# Minibinder variants against Clostridium RNA 2',3'-cyclic phosphodiesterase

The target was RNA 2',3'-cyclic phosphodiesterase from Clostridium.

Target sequence: MRVYITIDFEDKIEDYFDKITTNIKAHCTSGSFTRKNNFHMTIRFIGEADDLQITKIKEILDKSVLELSPFELLIANLGIFKRKKTNILWIGVEQNSVLSKLHKEITNLLIEAKIPFYDKLFMPHITLGRRVMFNEDSEDLNSLIQFEKFSIPVKAITLMASKEENGKFNGVPIYKVNLKNTTTCK

Starting binder: MSLLFYVLEDALEDFSDEQQKSIMDFAREAYDENAKSPKSEVDLMGKVLDLVAKFIKKNYSDESAYEVTEIAMELLIEFQDGNVLGEEEKYKN

Predicted structure:
Amino acid sequence: MRVYITIDFEDKIEDYFDKITTNIKAHCTSGSFTRKNNFHMTIRFIGEADDLQITKIKEILDKSVLELSPFELLIANLGIFKRKKTNILWIGVEQNSVLSKLHKEITNLLIEAKIPFYDKLFMPHITLGRRVMFNEDSEDLNSLIQFEKFSIPVKAITLMASKEENGKFNGVPIYKVNLKNTTTCK
Amino acid sequence: MSLLFYVLEDALEDFSDEQQKSIMDFAREAYDENAKSPKSEVDLMGKVLDLVAKFIKKNYSDESAYEVTEIAMELLIEFQDGNVLGEEEKYKN
Repeated sequence: MRVYITIDFEDKIEDYFDKITTNIKAHCTSGSFTRKNNFHMTIRFIGEADDLQITKIKEILDKSVLELSPFELLIANLGIFKRKKTNILWIGVEQNSVLSKLHKEITNLLIEAKIPFYDKLFMPHITLGRRVMFNEDSEDLNSLIQFEKFSIPVKAITLMASKEENGKFNGVPIYKVNLKNTTTCK
Repeated sequence: MSLLFYVLEDALEDFSDEQQKSIMDFAREAYDENAKSPKSEVDLMGKVLDLVAKFIKKNYSDESAYEVTEIAMELLIEFQDGNVLGEEEKYKN
């Protein structure tokens, strides 16, 4: 089963991303764009994992958030990554030390558990579209597309699996861990 | 044409032309071999993607195999859900 670890978004945040994507589409001739219910930030792609490895990953997620309270990410600017023929559209987030620590903790726990993964540079982002072609030069497009920056609450992390359902691949949550506020003793 | 080859072309866009041809030739052969008794198109695509990832790992690098797998899976999910503009619409289920 192919698995990956994500931060998912509340409906209001997904609505904001969907509005941004819709505005960008007006400047595009072609592309594959993220659907409203599929916006996410990947913390770690793992790939193929068996049942024992998935159990270990769930434990890793539990451990990674034990002392972690909900936090916020501030959306950065629209990014356009130019490829040989097409473009990738994405939104970044401002640097966040809590997110960086979470990513590092998950990474270290994966290494300790000997779960195979590709340890690439962490570039937190939300993909809006792939294989995008523009009506205009992409540099001019950056100046034409503006949106107000906003904050994203991070209250949980999710283990996602790619599953066949009704003759389609779907990303399905298989485990979710909520970030907790400290409990007061009395 | 299977949706798998569309998503692989995207995942491989930044590979050299020689690498793209080698990987796509392997993918086509693996697809044809495994299509002889398929359980479903999605099962066939998943199986061939696994074989392609092993081929890339053996002939190029682990990092390239993980990268191609991640991109291909994202596109398989997004493209099948039909939020597509322009020529990509012809690959929609």

All structures and effects on binding here are computed predictions, plausible but not measured.

## The binder's helices and loops near target Arg2, Arg83 and Arg130

Trial 1 made Asp50Asn and Glu88Arg in the starting binder and was expected to leave binding about the same. Asn50 replaced a salt bridge to target Arg2 with a hydrogen bond and removed a like charge near target Glu48. Arg88 lost the glutamate's contacts with target Gly31 and Arg131. Gains and losses may have cancelled, and the start remained the incumbent.

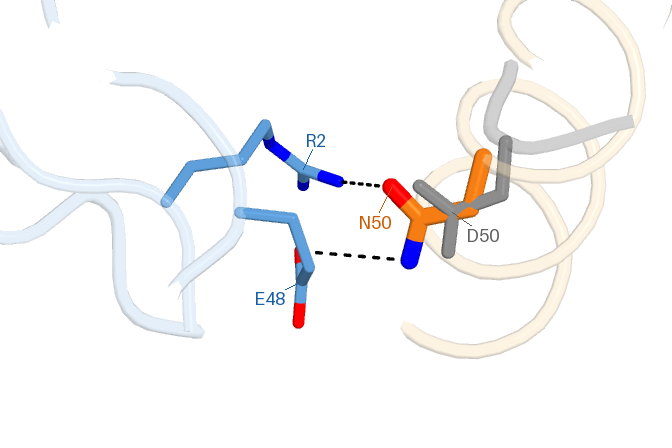
Asp50Asn beside target Arg2 and Glu48, with the old side chain gray, the new one orange and target residues blue. Here and below, any dashes link polar atoms that lie close in one sampled model; the text counts only contacts that most of the models share.

In trial 2, Ile77Met and Leu85Tyr were expected to hurt. Binder Ile77, in helix 4, had rested on target Phe169 and Asn170, and loop residue Leu85 on target Cys28, Thr29, Ser30 and Phe33. Tyrosine may have been too bulky there, but the variant could not be placed reliably, leaving the cause uncertain.

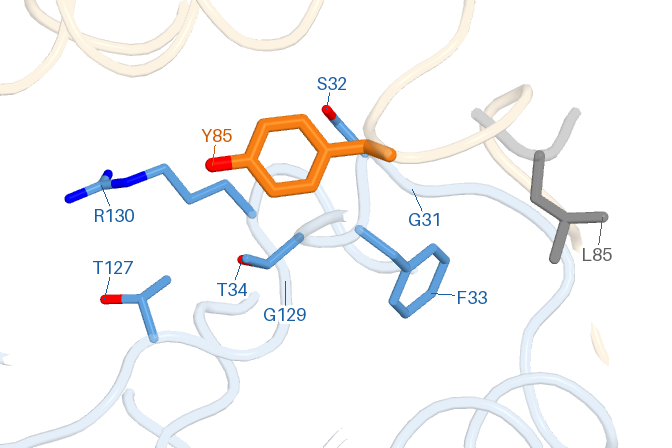
Leu85Tyr laid onto the earlier pose, near target Gly31, Ser32, Phe33 and Thr34.

Trial 3 combined Ile71Glu and Met73Asp in helix 4 and was expected to help greatly. Both hydrophobic side chains had lain against target arginines. Glu71 now formed salt bridges with target Arg83 and Arg130, while Asp73 paired with target Arg2, hydrogen-bonded to Ser162 and stayed against Phe169. Charge complementarity probably explained the gain, though neither substitution was tested alone. This variant became the incumbent.

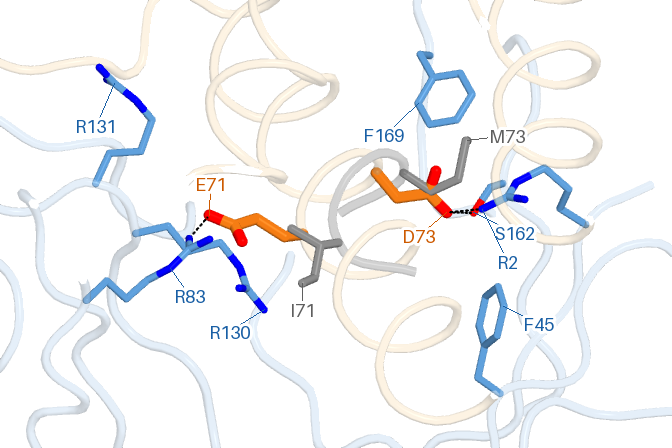
Met73Asp and Ile71Glu with target Arg2, Arg83, Arg130, Ser162 and Phe169.

Asp14Gln and Tyr66Phe, in trial 4, were expected to hurt. The binder's loop lost its salt bridge to target Arg83 and a hydrogen bond to the Lys84 backbone. On helix 4, Phe66 stayed against target Phe45 and Tyr118 but exchanged Lys120 for Ile46 and Phe117. Either the missing charge or the missing hydroxyl could have mattered.

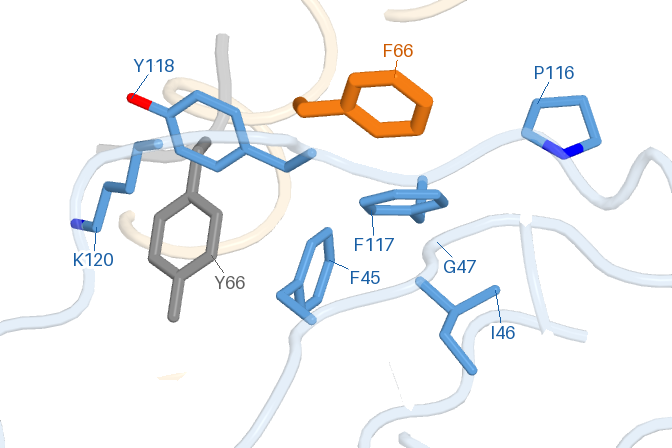
Tyr66Phe among target Phe45, Ile46, Phe117, Tyr118 and Lys120.

For trial 5, Val42Ser with Thr69Ser, little change was expected. In helix 3, Ser42 kept contact with target Glu164 and Phe169 but not Lys168. In helix 4, Ser69 stayed on target Phe45 and added a hydrogen bond to Arg2. Both positions seemed to tolerate smaller side chains, but the incumbent stood.

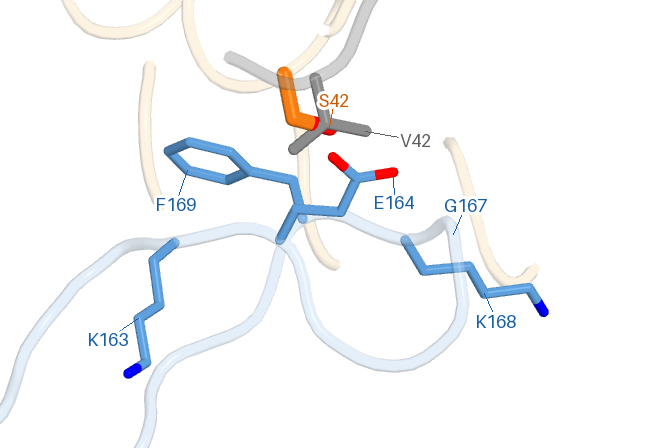
Val42Ser near target Glu164, Lys168 and Phe169.

Trial 6 introduced Asp73Met and Ile77Met, which were expected to hurt badly. Restoring methionine at binder position 73 removed its salt bridge to target Arg2 and its hydrogen bond to Ser162. Met77 kept the isoleucine's packing and gained a backbone hydrogen bond to target Arg35. The lost acid offered a plausible explanation, although Ile77Met had also been part of the setback in trial 2.

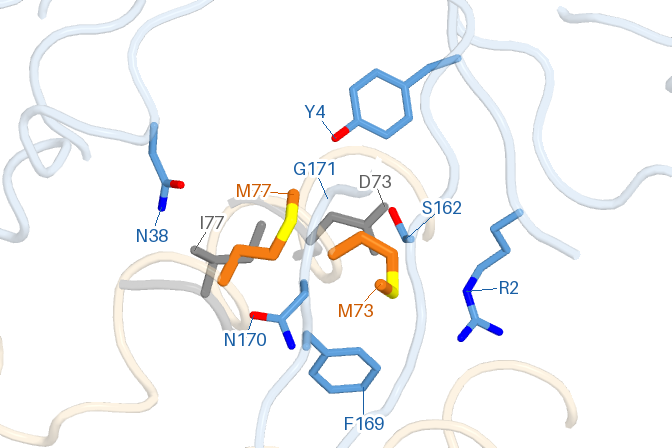
Ile77Met and Asp73Met with target Arg2, Ser162, Phe169 and Asn170.

The pair in trial 7, Leu49Phe and Leu75Val, was expected to hurt. Binder Leu75 had lain against target Arg130 and Arg131, whereas the shorter valine only grazed Arg130. In helix 3, Phe49 merely brushed target Arg2, as the leucine had, so the larger ring apparently supplied no compensating packing.

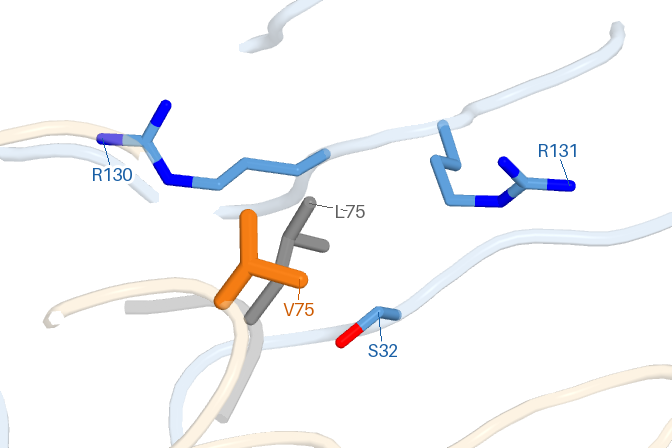
Leu75Val beside target Ser32, Arg130 and Arg131.

## Helices 3 and 4 along the target's aromatic and basic residues

Trial 8, Ala53Val with Tyr66Lys, was expected to hurt severely. Binder Ala53 had touched target Tyr118, and binder Tyr66 had nestled among target Phe45, Tyr118 and Lys120. No dependable pose emerged for the variant. Valine may have crowded the site, or lysine may have been a poor replacement for a ring next to a positive charge.

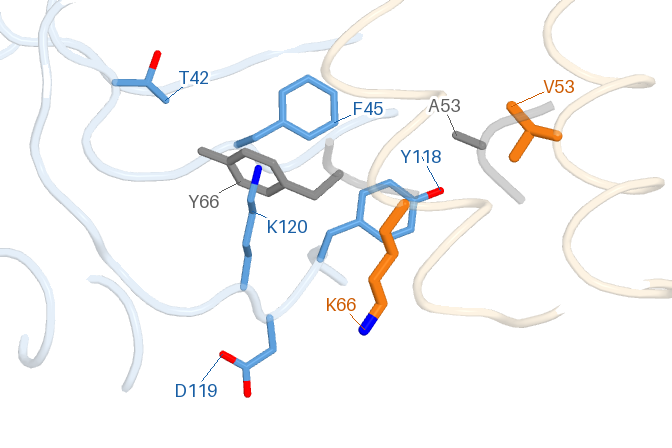
Tyr66Lys and Ala53Val with target Phe45, Tyr118 and Lys120.

Glu74Thr and Gly86Lys were expected to hurt in trial 9. Thr74 still touched target Arg130 but offered it no opposite charge. The binder's loop residue Gly86 had skimmed target Thr29 and Ser30, and lysine found no lasting partner. Losing either the acid or glycine's backbone freedom could have been costly.

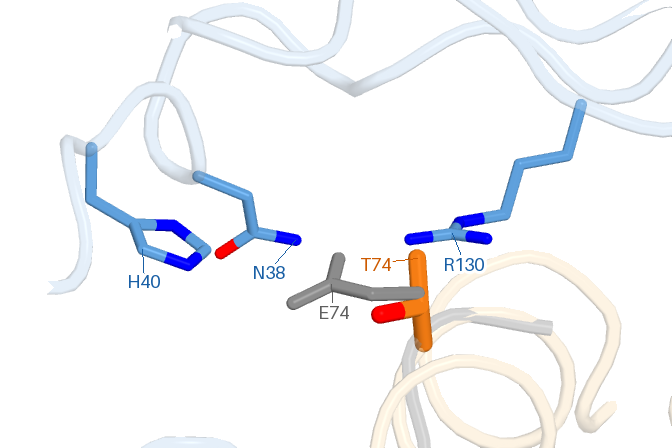
Glu74Thr near target Asn38, His40 and Arg130.

Trial 10 paired Thr69Ser with Glu74Asp and was expected to help. Asp74 formed a salt bridge with target Arg130, which the glutamate had only leaned against, and Ser69 stayed on target Phe45. Binder Glu70 also gained a hydrogen bond to target Thr42. The shorter acid may have placed its charge better, though its effect was not isolated. Both substitutions entered the incumbent.

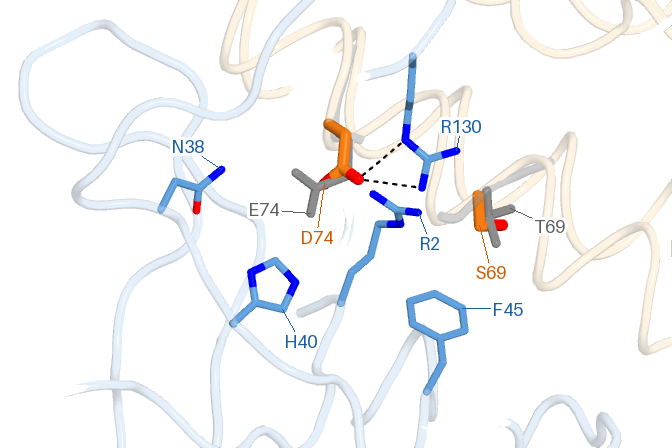
Glu74Asp and Thr69Ser with target Arg2, Phe45 and Arg130.

In trial 11, Leu12Phe and Leu76Lys were expected to hurt. Lys76 retained contact with target Phe169 but brought a positive charge close to Arg2, presumably causing repulsion. In helix 1, Phe12 lost the leucine's faint contact with target Arg83, and binder Asp10 lost its salt bridge to target Arg131.

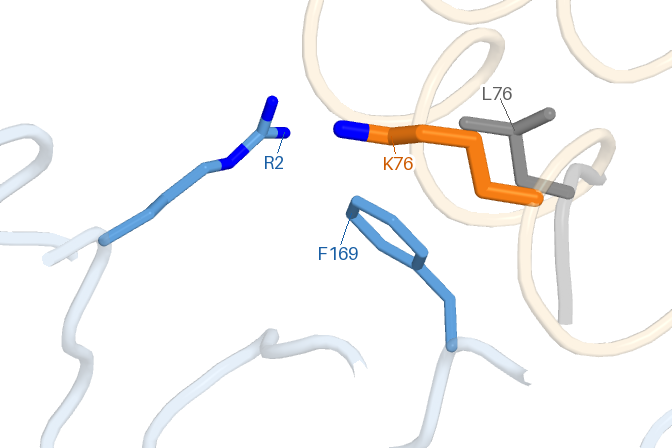
Leu76Lys beside target Arg2 and Phe169.

Val42Ala and Glu78Ala, the substitutions of trial 12, were expected to help. Ala42 still met target Glu164 and Phe169. Ala78 gave up a salt bridge to target Arg35 and hydrogen bonds to Arg35 and Asn38, settling against Ser32, while binder Asn83 gained a backbone hydrogen bond with target Phe33. The contacts did not readily explain the gain, though a small residue may have let the nearby loop sit better. The variant became the incumbent.

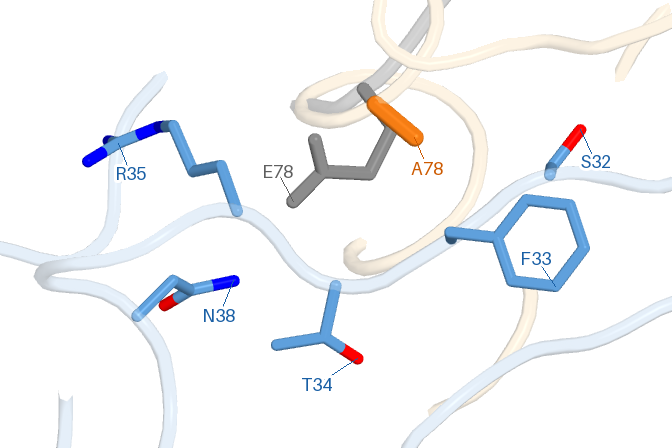
Glu78Ala near target Ser32, Phe33, Thr34, Arg35 and Asn38.

Trial 13 made Asp62Gln and Glu71Thr and was expected to hurt greatly. Thr71 hydrogen-bonded to target Arg130 but could not keep the salt bridges to Arg83 and Arg130. Earlier in helix 4, Gln62 lost the aspartate's contacts with target Tyr118 and Asp119, including a hydrogen bond to the backbone, and scarcely reached Phe117. Both losses may have contributed.

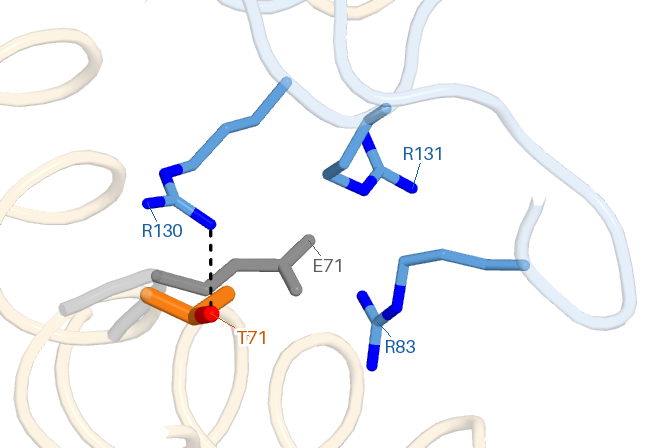
Glu71Thr with target Arg83, Arg130 and Arg131.

## Helix 1, the tip of helix 4 and the adjoining loop

Asp10Glu with Val84Gly was expected to hurt in trial 14. In helix 1, Glu10 preserved the salt bridge to target Arg131, although binder Glu13 lost its own. Gly84 no longer touched target Ser32, and binder Asn83 lost its backbone pairing with target Phe33, suggesting a looser loop.

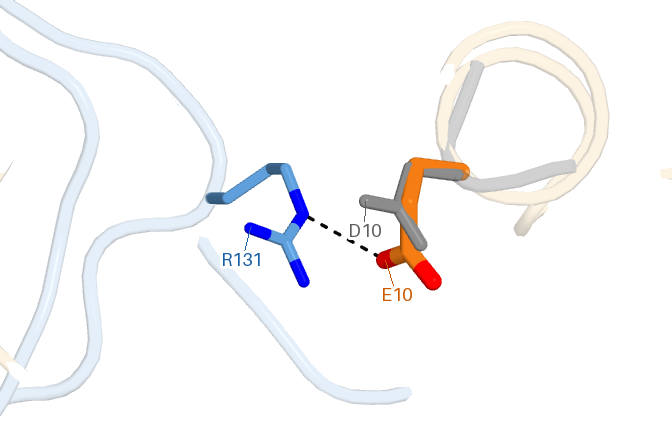
Asp10Glu beside target Arg131.

Trial 15 combined Ala78Trp and Gln80Asn, which were expected to hurt badly. Trp78 spread from target Ser32 onto Thr34, Thr127 and Arg130. Asn80 traded the glutamine's hydrogen bond to the target Phe169 backbone for bonds to Tyr4, Ser162 and Gly171. The binder shifted and lost contacts elsewhere, so the new ones may have come at the expense of overall fit.

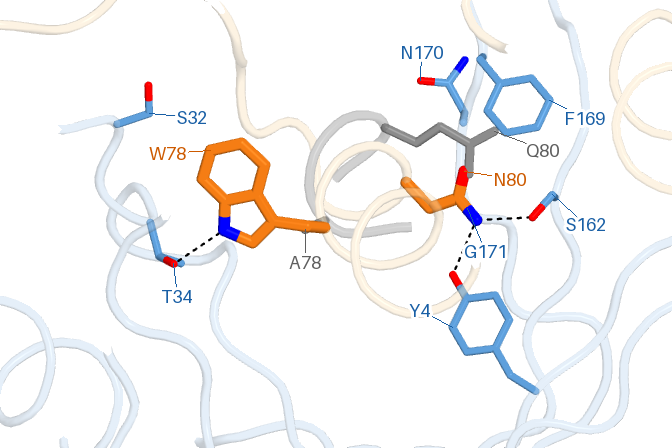
Gln80Asn and Ala78Trp, with the old binder laid onto the new pose, near target Tyr4, Ser32, Thr34 and Phe169.

In trial 16, Asp81Asn and Glu87Asp were expected to hurt severely. Binder Asp81 had formed salt bridges with target Arg35 and Lys168, whereas neutral asparagine only touched and hydrogen-bonded to Arg35. In the loop, the shorter Asp87 lost the salt bridge to target Arg131. Charge and reach may both have mattered.

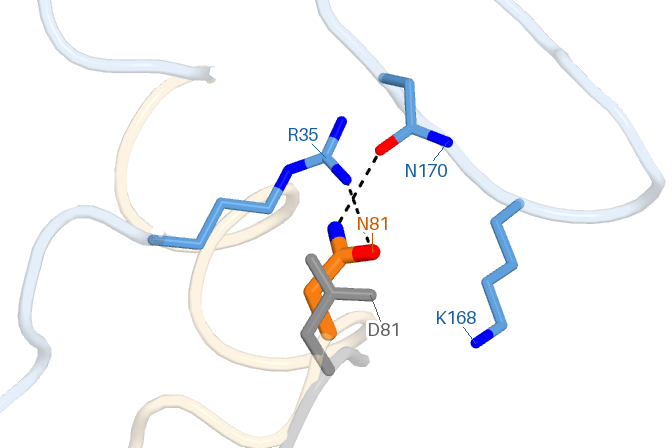
Asp81Asn with target Arg35, Lys168 and Asn170.

Gln80Ser and Leu85Val, in trial 17, were expected to hurt greatly. Ser80 kept the same kinds of contact with target Lys168 and Phe169. Val85 retained the backbone pairing with target Gly31 but left Cys28 and Thr29 for Lys25. Shorter side chains may have packed less well, though these modest changes did not explain so large an effect.

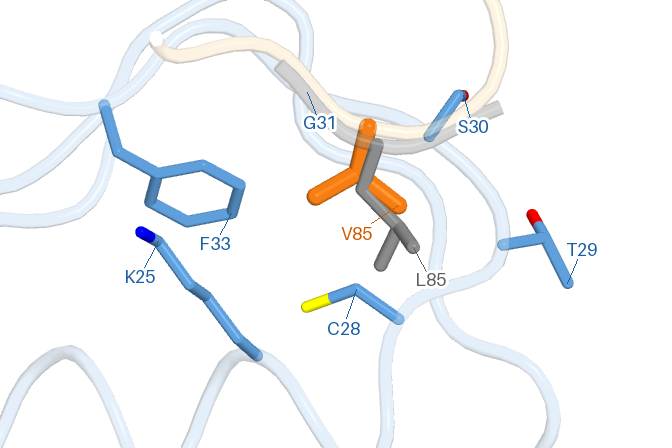
Leu85Val among target Lys25, Cys28, Thr29, Ser30, Gly31 and Phe33.

Trial 18, Asp62Asn with Gln80Ala, was expected to hurt badly. Asn62 lost the hydrogen bond to the target Asp119 backbone and only brushed Tyr118. Ala80 still touched target Phe169 but lost the hydrogen bond to its backbone and the contact with Lys168. Helix 4 may thus have been loosened at both ends.

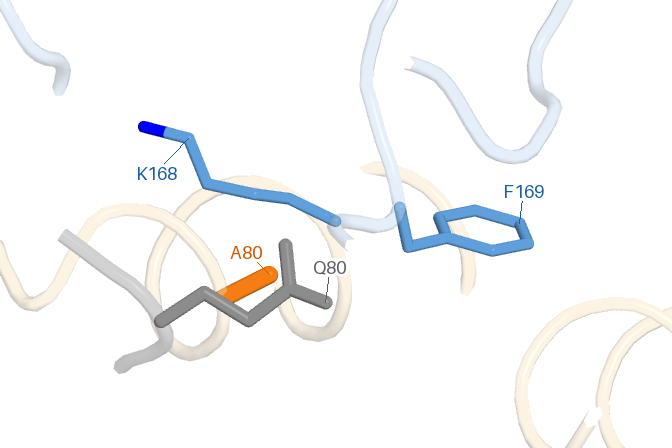
Gln80Ala beside target Lys168 and Phe169.

## The whole interface

The best design was the incumbent from trial 12, carrying Val42Ala, Thr69Ser, Ile71Glu, Met73Asp, Glu74Asp and Glu78Ala. Together these were expected to help greatly relative to the start, and the interface was predicted with confidence.

Best binder: MSLLFYVLEDALEDFSDEQQKSIMDFAREAYDENAKSPKSEADLMGKVLDLVAKFIKKNYSDESAYEVSEEADDLLIAFQDGNVLGEEEKYKN

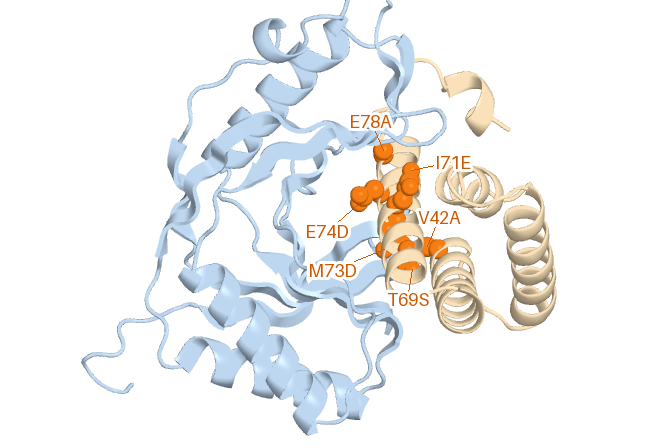
The whole complex, with the target pale blue, the binder pale orange and side chains that differ from the start as orange spheres.

The predictions favored an acidic face on helix 4, matched to the target's basic residues: binder Glu71 for target Arg83 and Arg130, Asp73 for target Arg2, Asp74 for target Arg130, and Asp81 for target Arg35 and Lys168. Binder Asp14 and Glu87 extended this pattern into the loops. Because substitutions came in pairs, the preference at any one position remained an inference.

Around those charges, the favored binder kept an aromatic Tyr66 against target Phe45 and Tyr118, aliphatic Leu76 and Ile77 on target Phe169, Leu75 on target Arg131, and Val84 and Leu85 along the target stretch from Cys28 to Phe33. Binder Asp62 and Gln80 supplied hydrogen bonds to the target backbone, and small side chains suited binder positions 42, 53, 69 and 78.

The predictions generally disfavored neutralizing the interface acids (binder Asp50 was an exception), placing a positive charge near target Arg2 or Lys120, adding a bulky ring at binder position 78 or 85, and shortening binder Leu75, Gln80 or Leu85. Well-placed charge and close fit appeared to count for more than additional contacts.